The target was the bacterial small ribosomal subunit protein uS15.

Target sequence: MTISKERKEEVISEHGAAAGDTGSPEVQIAILTERINGLTEHMRTHRKDYASRRGLLGLVSRRRRLLDYVRGQDPQRYLDIIGKLGIRK

Starting nanobody, numbered sequentially along the chain: DVQLVESGGGLVQPGGSLRLSCVASGFDLDDYVMGWVRQAPGKGLEWVSDIFPLDLTFYADSVKGRFAISRDNAKNTLYLQMNRLKPEDTAVYYCARHSAEYDFDGGNGIDIAGQGTQVTVSS

Every structure and outcome here was computed, and none was checked by experiment.

## Variant 1: L56F

We began at the binder's Leu56, which rested against the target's Thr40, Met43 and Arg44. The predicted outcome of L56F for engagement of the target was a loss, so the starting design remained our template, the best design so far. The variant could not be placed reliably, so we had no new contacts to explain why the larger, aromatic side chain did worse.

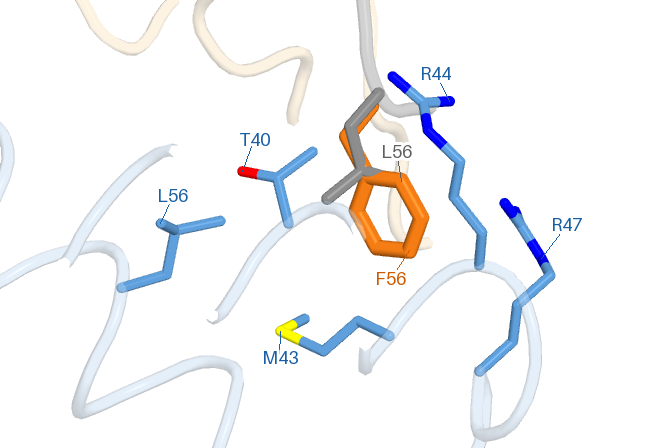
L56F, with the old side chain in gray, the new one in orange, and the target's Thr40, Met43, Arg44 and Arg47 in blue. Here and below, any dashes link polar atoms that lie close in one sampled model; the discussion ignores those that don't recur across predictions.

## Variant 2: P53W

The binder's Pro53 sat against the target's Val60, and P53W put the largest side chain there. With this change included, the binder was expected to fall far below the template. No dependable pose emerged, but a spot that suited a compact proline plausibly had no room for tryptophan.

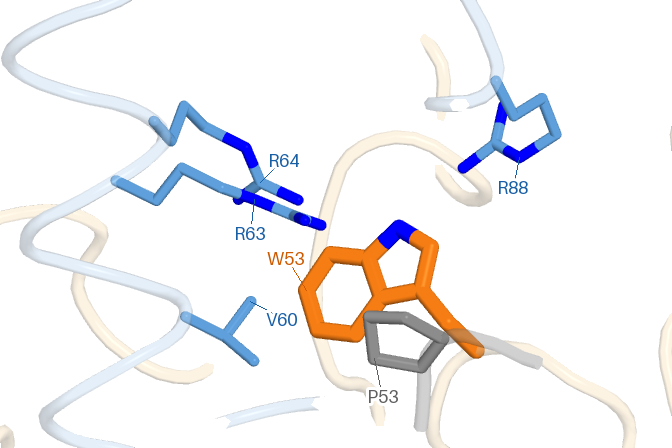
P53W beside the target's Val60, Arg63, Arg64 and Arg88.

## Variant 3: L56S

Back at the binder's Leu56, L56S set a small, polar serine where leucine had met the target's Thr40, Met43 and Arg44. Compared with the template, this binder showed a large loss of predicted affinity. Its placement was uncertain too, so we could only infer that serine offered too little nonpolar surface to cover that patch.

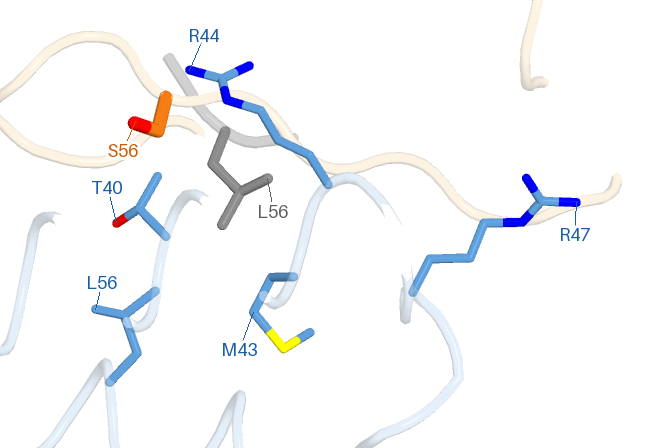
L56S with the target's Thr40, Met43, Arg44 and Arg47.

## Variant 4: Y32E

The binder's Tyr32 leaned on the target's Arg64, and Y32E exchanged its ring for a negatively charged side chain. The computed result for binding was an improvement, and this variant became the template.

Glu32 still lay against Arg64 and now formed a salt bridge with it. Elsewhere, the binder's Asp31 reached the target's Ile87 and hydrogen-bonded to the backbone of Arg88, while the binder's His98 left the target's Leu57. The binder's Arg97 also came close to Arg64, positive beside positive. The new charge pair and the Asp31 contacts probably outweighed those costs.

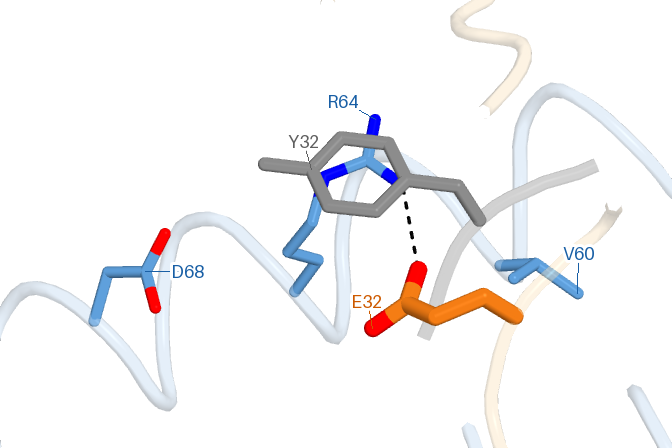
Y32E near the target's Val60, Arg64 and Asp68.

## Variant 5: F52W

Next came the binder's Phe52, which touched the target's Arg53, Leu56 and Leu57. As long as it carried F52W, the binder was predicted to underperform the template by a wide margin.

Trp52 kept Arg53 and Leu56 but traded Leu57 for the target's Met43, and the binder moved on the target. Its Trp47 and Asp50 picked up the target's Arg47, while its Asp30 and Asp31 lost their hold around the target's Ile87 and Arg88. The bigger ring seemed to have been accommodated at the expense of another part of the interface.

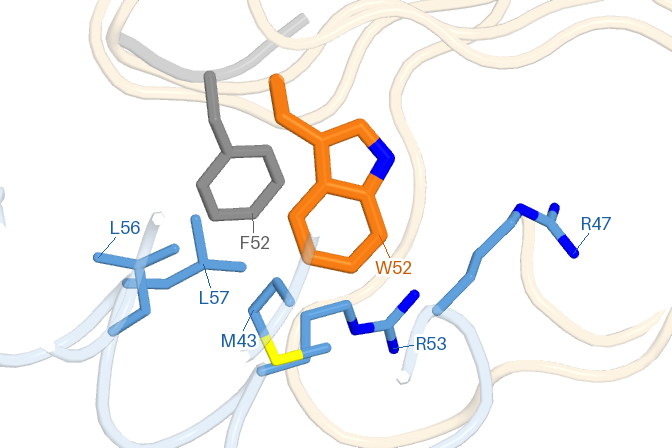
F52W among the target's Met43, Arg47, Arg53, Leu56 and Leu57.

## Variant 6: F52V

What about a smaller residue there? F52V put valine in place of the ring that met the target's Arg53, Leu56 and Leu57. Relative to the template, the binder lost modelled affinity, and Phe52 stayed.

Of those partners, Val52 reached only Leu56. The binder gained some packing elsewhere, but its Asp31 lost the hydrogen bond to the target's Arg88, and its Phe58 parted from the target's Arg47. Valine likely gave up the ring's reach without offering a polar interaction in return.

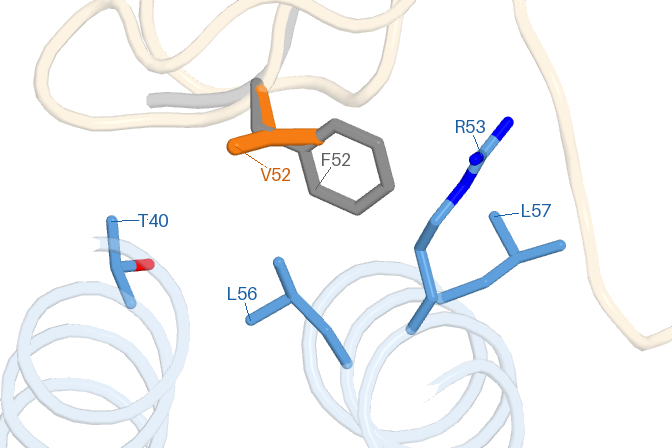
F52V with the target's Thr40, Arg53, Leu56 and Leu57.

## Variant 7: G107V

The binder's Gly107, in its third binding loop, had no lasting contact with the target. The predicted effect of G107V on engagement was essentially nil, and the change was not kept. Valine found no steady partner either, which probably explained the result.

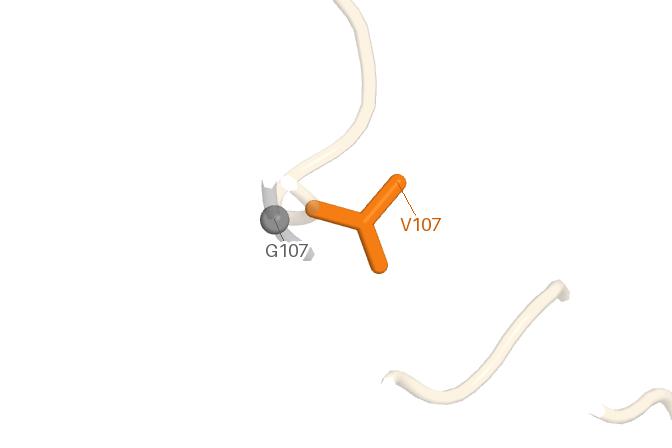
G107V, with no target residue near enough to be drawn.

## Variant 8: D31L

In the template, the binder's Asp31 touched the target's Ile87 and hydrogen-bonded to the backbone of Arg88. D31L replaced it with a nonpolar residue of similar shape. With this change, the binder was expected to outbind the template, and it became the new one, carrying both Y32E and D31L.

Leu31 settled against the target's Arg63 and Leu85, and its backbone hydrogen-bonded to Arg63. The backbone of the binder's Gly26 bonded to the target's Arg71, and the binder's Pro53 and Leu54 met the target's Ile36 and Asn37, respectively. Leucine presumably suited the nonpolar surface offered by Leu85 and the hydrocarbon stem of Arg63.

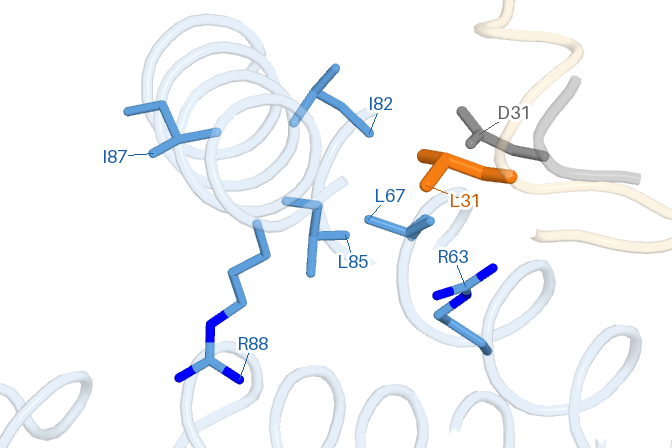
D31L amid the target's Arg63, Leu67, Ile82, Leu85, Ile87 and Arg88.

## Variant 9: E32N

E32N removed the charge from the binder's Glu32, which lay along the target's Arg64 in a salt bridge. In comparison to the template, predicted affinity was about the same, and Glu32 was retained.

Asn32 hydrogen-bonded to Arg64 instead. The binder's Leu31 exchanged the target's Arg63 for Ile87, and the binder's Pro53 lost the target's Ile36. This suggested that a well-placed polar partner for Arg64 could serve here even without a charge.

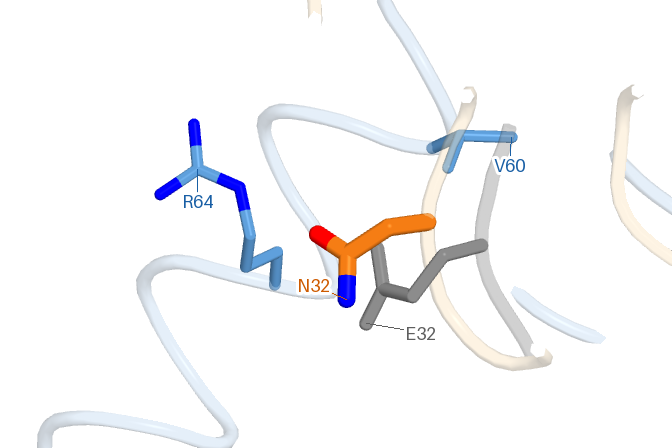
E32N beside the target's Val60 and Arg64.

## Variant 10: L56F

L56F then came up on the current template, where the binder's Leu56 still covered the target's Thr40, Met43 and Arg44. The computed outcome for engagement was a loss, and leucine stayed.

This time we had a pose to examine. Phe56 kept all of leucine's partners and added the target's Arg47, so the contacts alone did not explain the drop. Perhaps a flat, rigid ring fitted the patch less well than a branched chain.

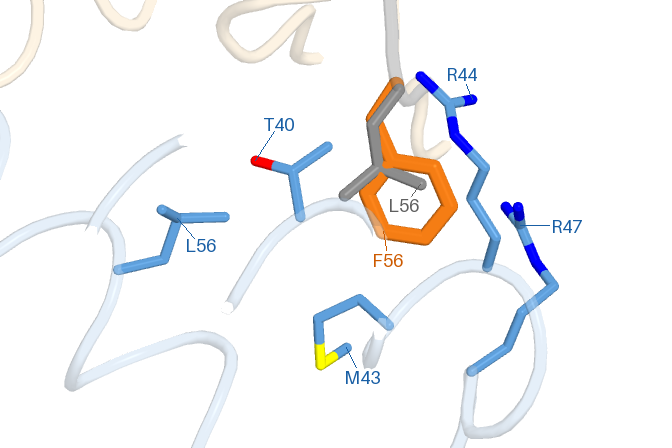
L56F against the target's Thr40, Met43, Arg44 and Arg47.

## Variant 11: L56N

L56N roughly preserved the shape of the binder's Leu56 but brought a polar amide to its site on the target's Thr40, Met43 and Arg44. With asparagine there, the binder was predicted to trail the template, and the change was dropped.

Asn56 held Thr40 and hydrogen-bonded to the target's Arg47, but let go of Met43 and Arg44. A new salt bridge from the binder's Asp28 to the target's Lys89 did not make up the difference. Taken with serine and phenylalanine, this implied a need for both leucine's shape and its nonpolar character.

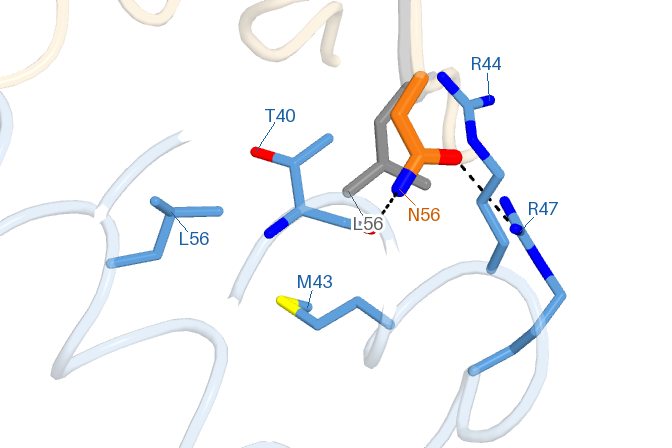
L56N near the target's Thr40, Met43, Arg44 and Arg47.

## Variant 12: E101D

The binder's Glu101 formed a salt bridge with the target's Arg65, and E101D shortened it by one carbon. Set against the template, the variant showed no real difference in modelled affinity and was not carried forward. Asp101 made the same bridge, probably because the long, flexible arginine could reach either acid.

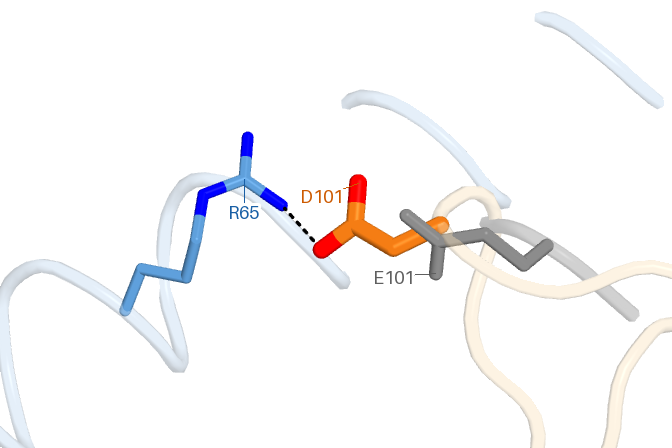
E101D with the target's Arg65.

## Variant 13: Y102N

Next door, the binder's Tyr102 had no consistent partner on the target. The predicted consequence of Y102N for binding was negligible, so the template stood. Asn102 was equally unengaged, suggesting that the ring had contributed little to the interface.

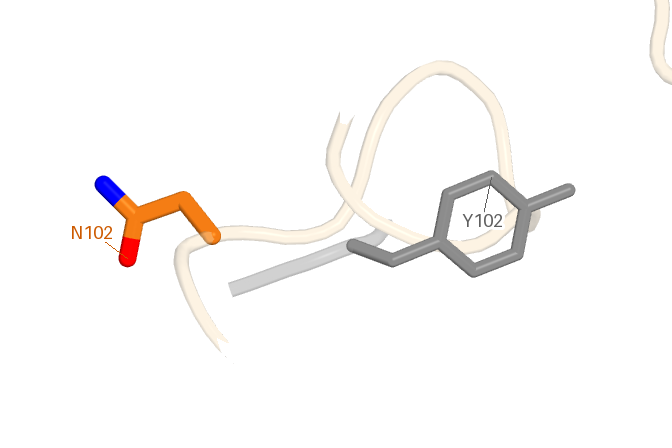
Y102N, with the old binder overlaid on the new pose and no target residue close enough to draw.

## Variant 14: D55S

The binder's Asp55 only grazed the target's Arg44, and D55S took away its charge. With serine in place, the binder was expected to track the template closely, and Asp55 was kept. Ser55 brushed Arg44 just as lightly. Opposite charges in such marginal contact had apparently been worth little.

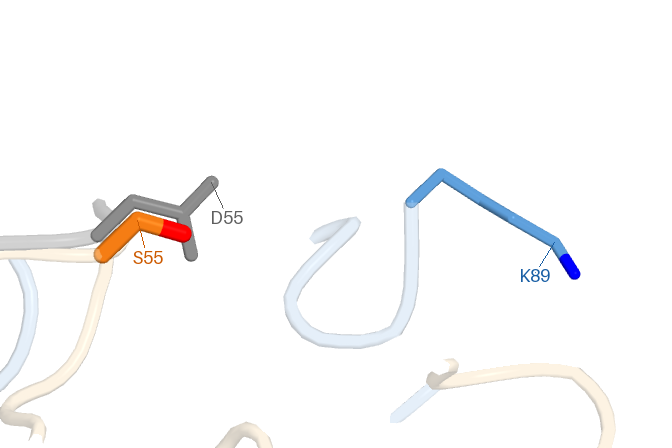
D55S with the target's Lys89.

## Variant 15: F52N

In this template, the binder's Phe52 lay on the target's Leu56 and Leu57, and F52N made it small and polar. Compared with the template, the binder showed about the same computed affinity, so phenylalanine remained.

Asn52 kept the target's Leu56 and added a hydrogen bond to its Thr40, although the binder's Leu31 and Pro53 lost some packing. That bond may have compensated for the missing ring in a way valine could not, though valine had been tried on an earlier template.

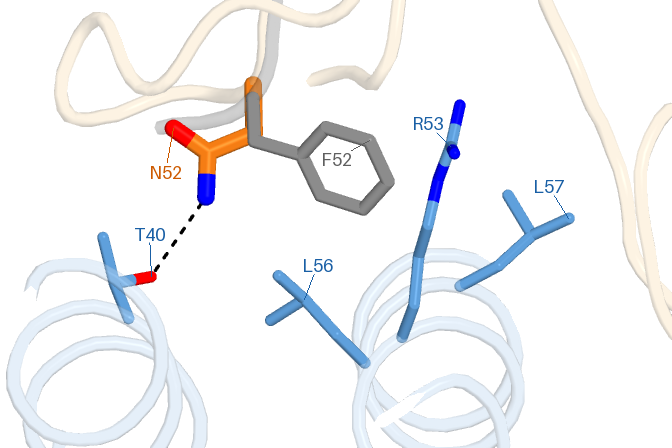
F52N among the target's Thr40, Arg53, Leu56 and Leu57.

## Variant 16: P53Y

The binder's Pro53 now nestled against the target's Ile36 and Val60, and P53Y introduced an aromatic ring. The predicted outcome for engagement was a large loss, leaving the template as it was.

Tyr53 touched only Ile36. The binder's Leu31 no longer lay against the target's Arg63, nor the binder's Leu54 against the target's Asn37. As with tryptophan, excess bulk was a likely cause, though losing proline's constraint on the loop could also have mattered.

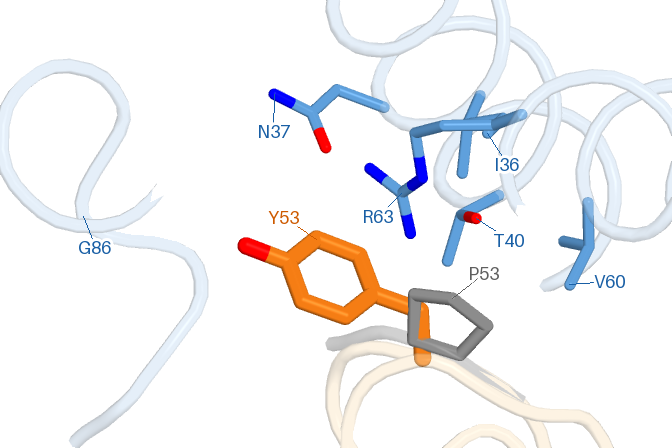
P53Y surrounded by the target's Ile36, Asn37, Thr40, Val60 and Arg63.

## Variant 17: F104Y

F104Y added a hydroxyl to the binder's Phe104, which made no persistent contact with the target. Carrying this change, the binder was predicted to stay level with the template, and it was not adopted. Tyr104 found no regular partner either, and the binder's Phe52 slipped off the target's Leu57 at no evident cost.

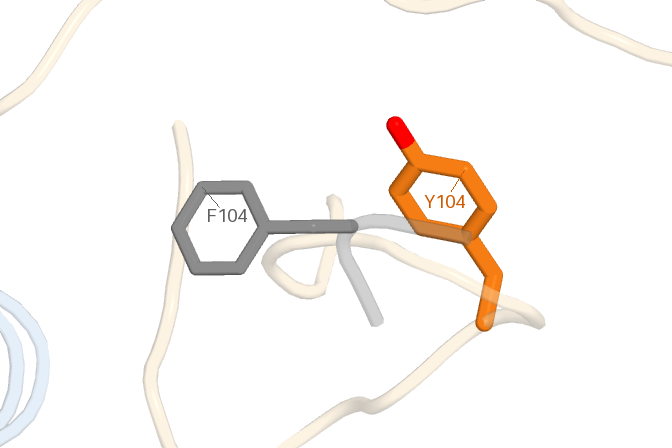
F104Y, with the old binder superimposed on the new pose and no target residue within drawing range.

## What the predictions favored

The best design overall carried Y32E and D31L. It had a confidently modelled interface and was predicted to engage the target far better than the starting nanobody.

Final sequence: DVQLVESGGGLVQPGGSLRLSCVASGFDLDLEVMGWVRQAPGKGLEWVSDIFPLDLTFYADSVKGRFAISRDNAKNTLYLQMNRLKPEDTAVYYCARHSAEYDFDGGNGIDIAGQGTQVTVSS

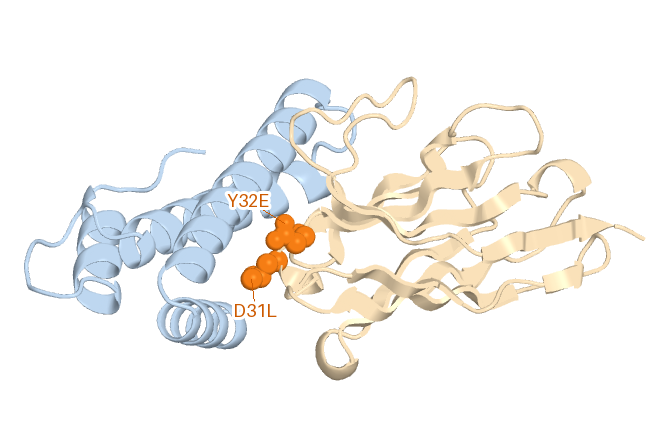
The whole final complex, with the target in pale blue, the binder in pale orange, and the side chains changed by D31L and Y32E as orange spheres.

So what did this target want? It offered a largely helical surface that mixed arginines with nonpolar patches. For the arginines, the predictions favored acidic or polar partners within direct reach. The target's Arg64 paired with the binder's Glu32 and Asp111, and asparagine served about as well at position 32. The target's Arg65 accepted either acid at binder position 101.

For the nonpolar patches, the predictions favored side chains of the proper size. That meant leucine at binder position 31 against the target's Arg63 and Leu85, proline at 53 against its Ile36 and Val60, and leucine at 56 against its Thr40, Met43 and Arg44. Binder position 52 took either phenylalanine or a hydrogen-bonding asparagine. The binder's Val33, Leu54 and Phe58 added packing but were never varied, while the changes tried at 55, 102, 104 and 107 made little difference.

The things to avoid in the binder, by these predictions, were tryptophan or valine at 52, large aromatic residues at 53, and either a ring or a small polar side chain in place of Leu56.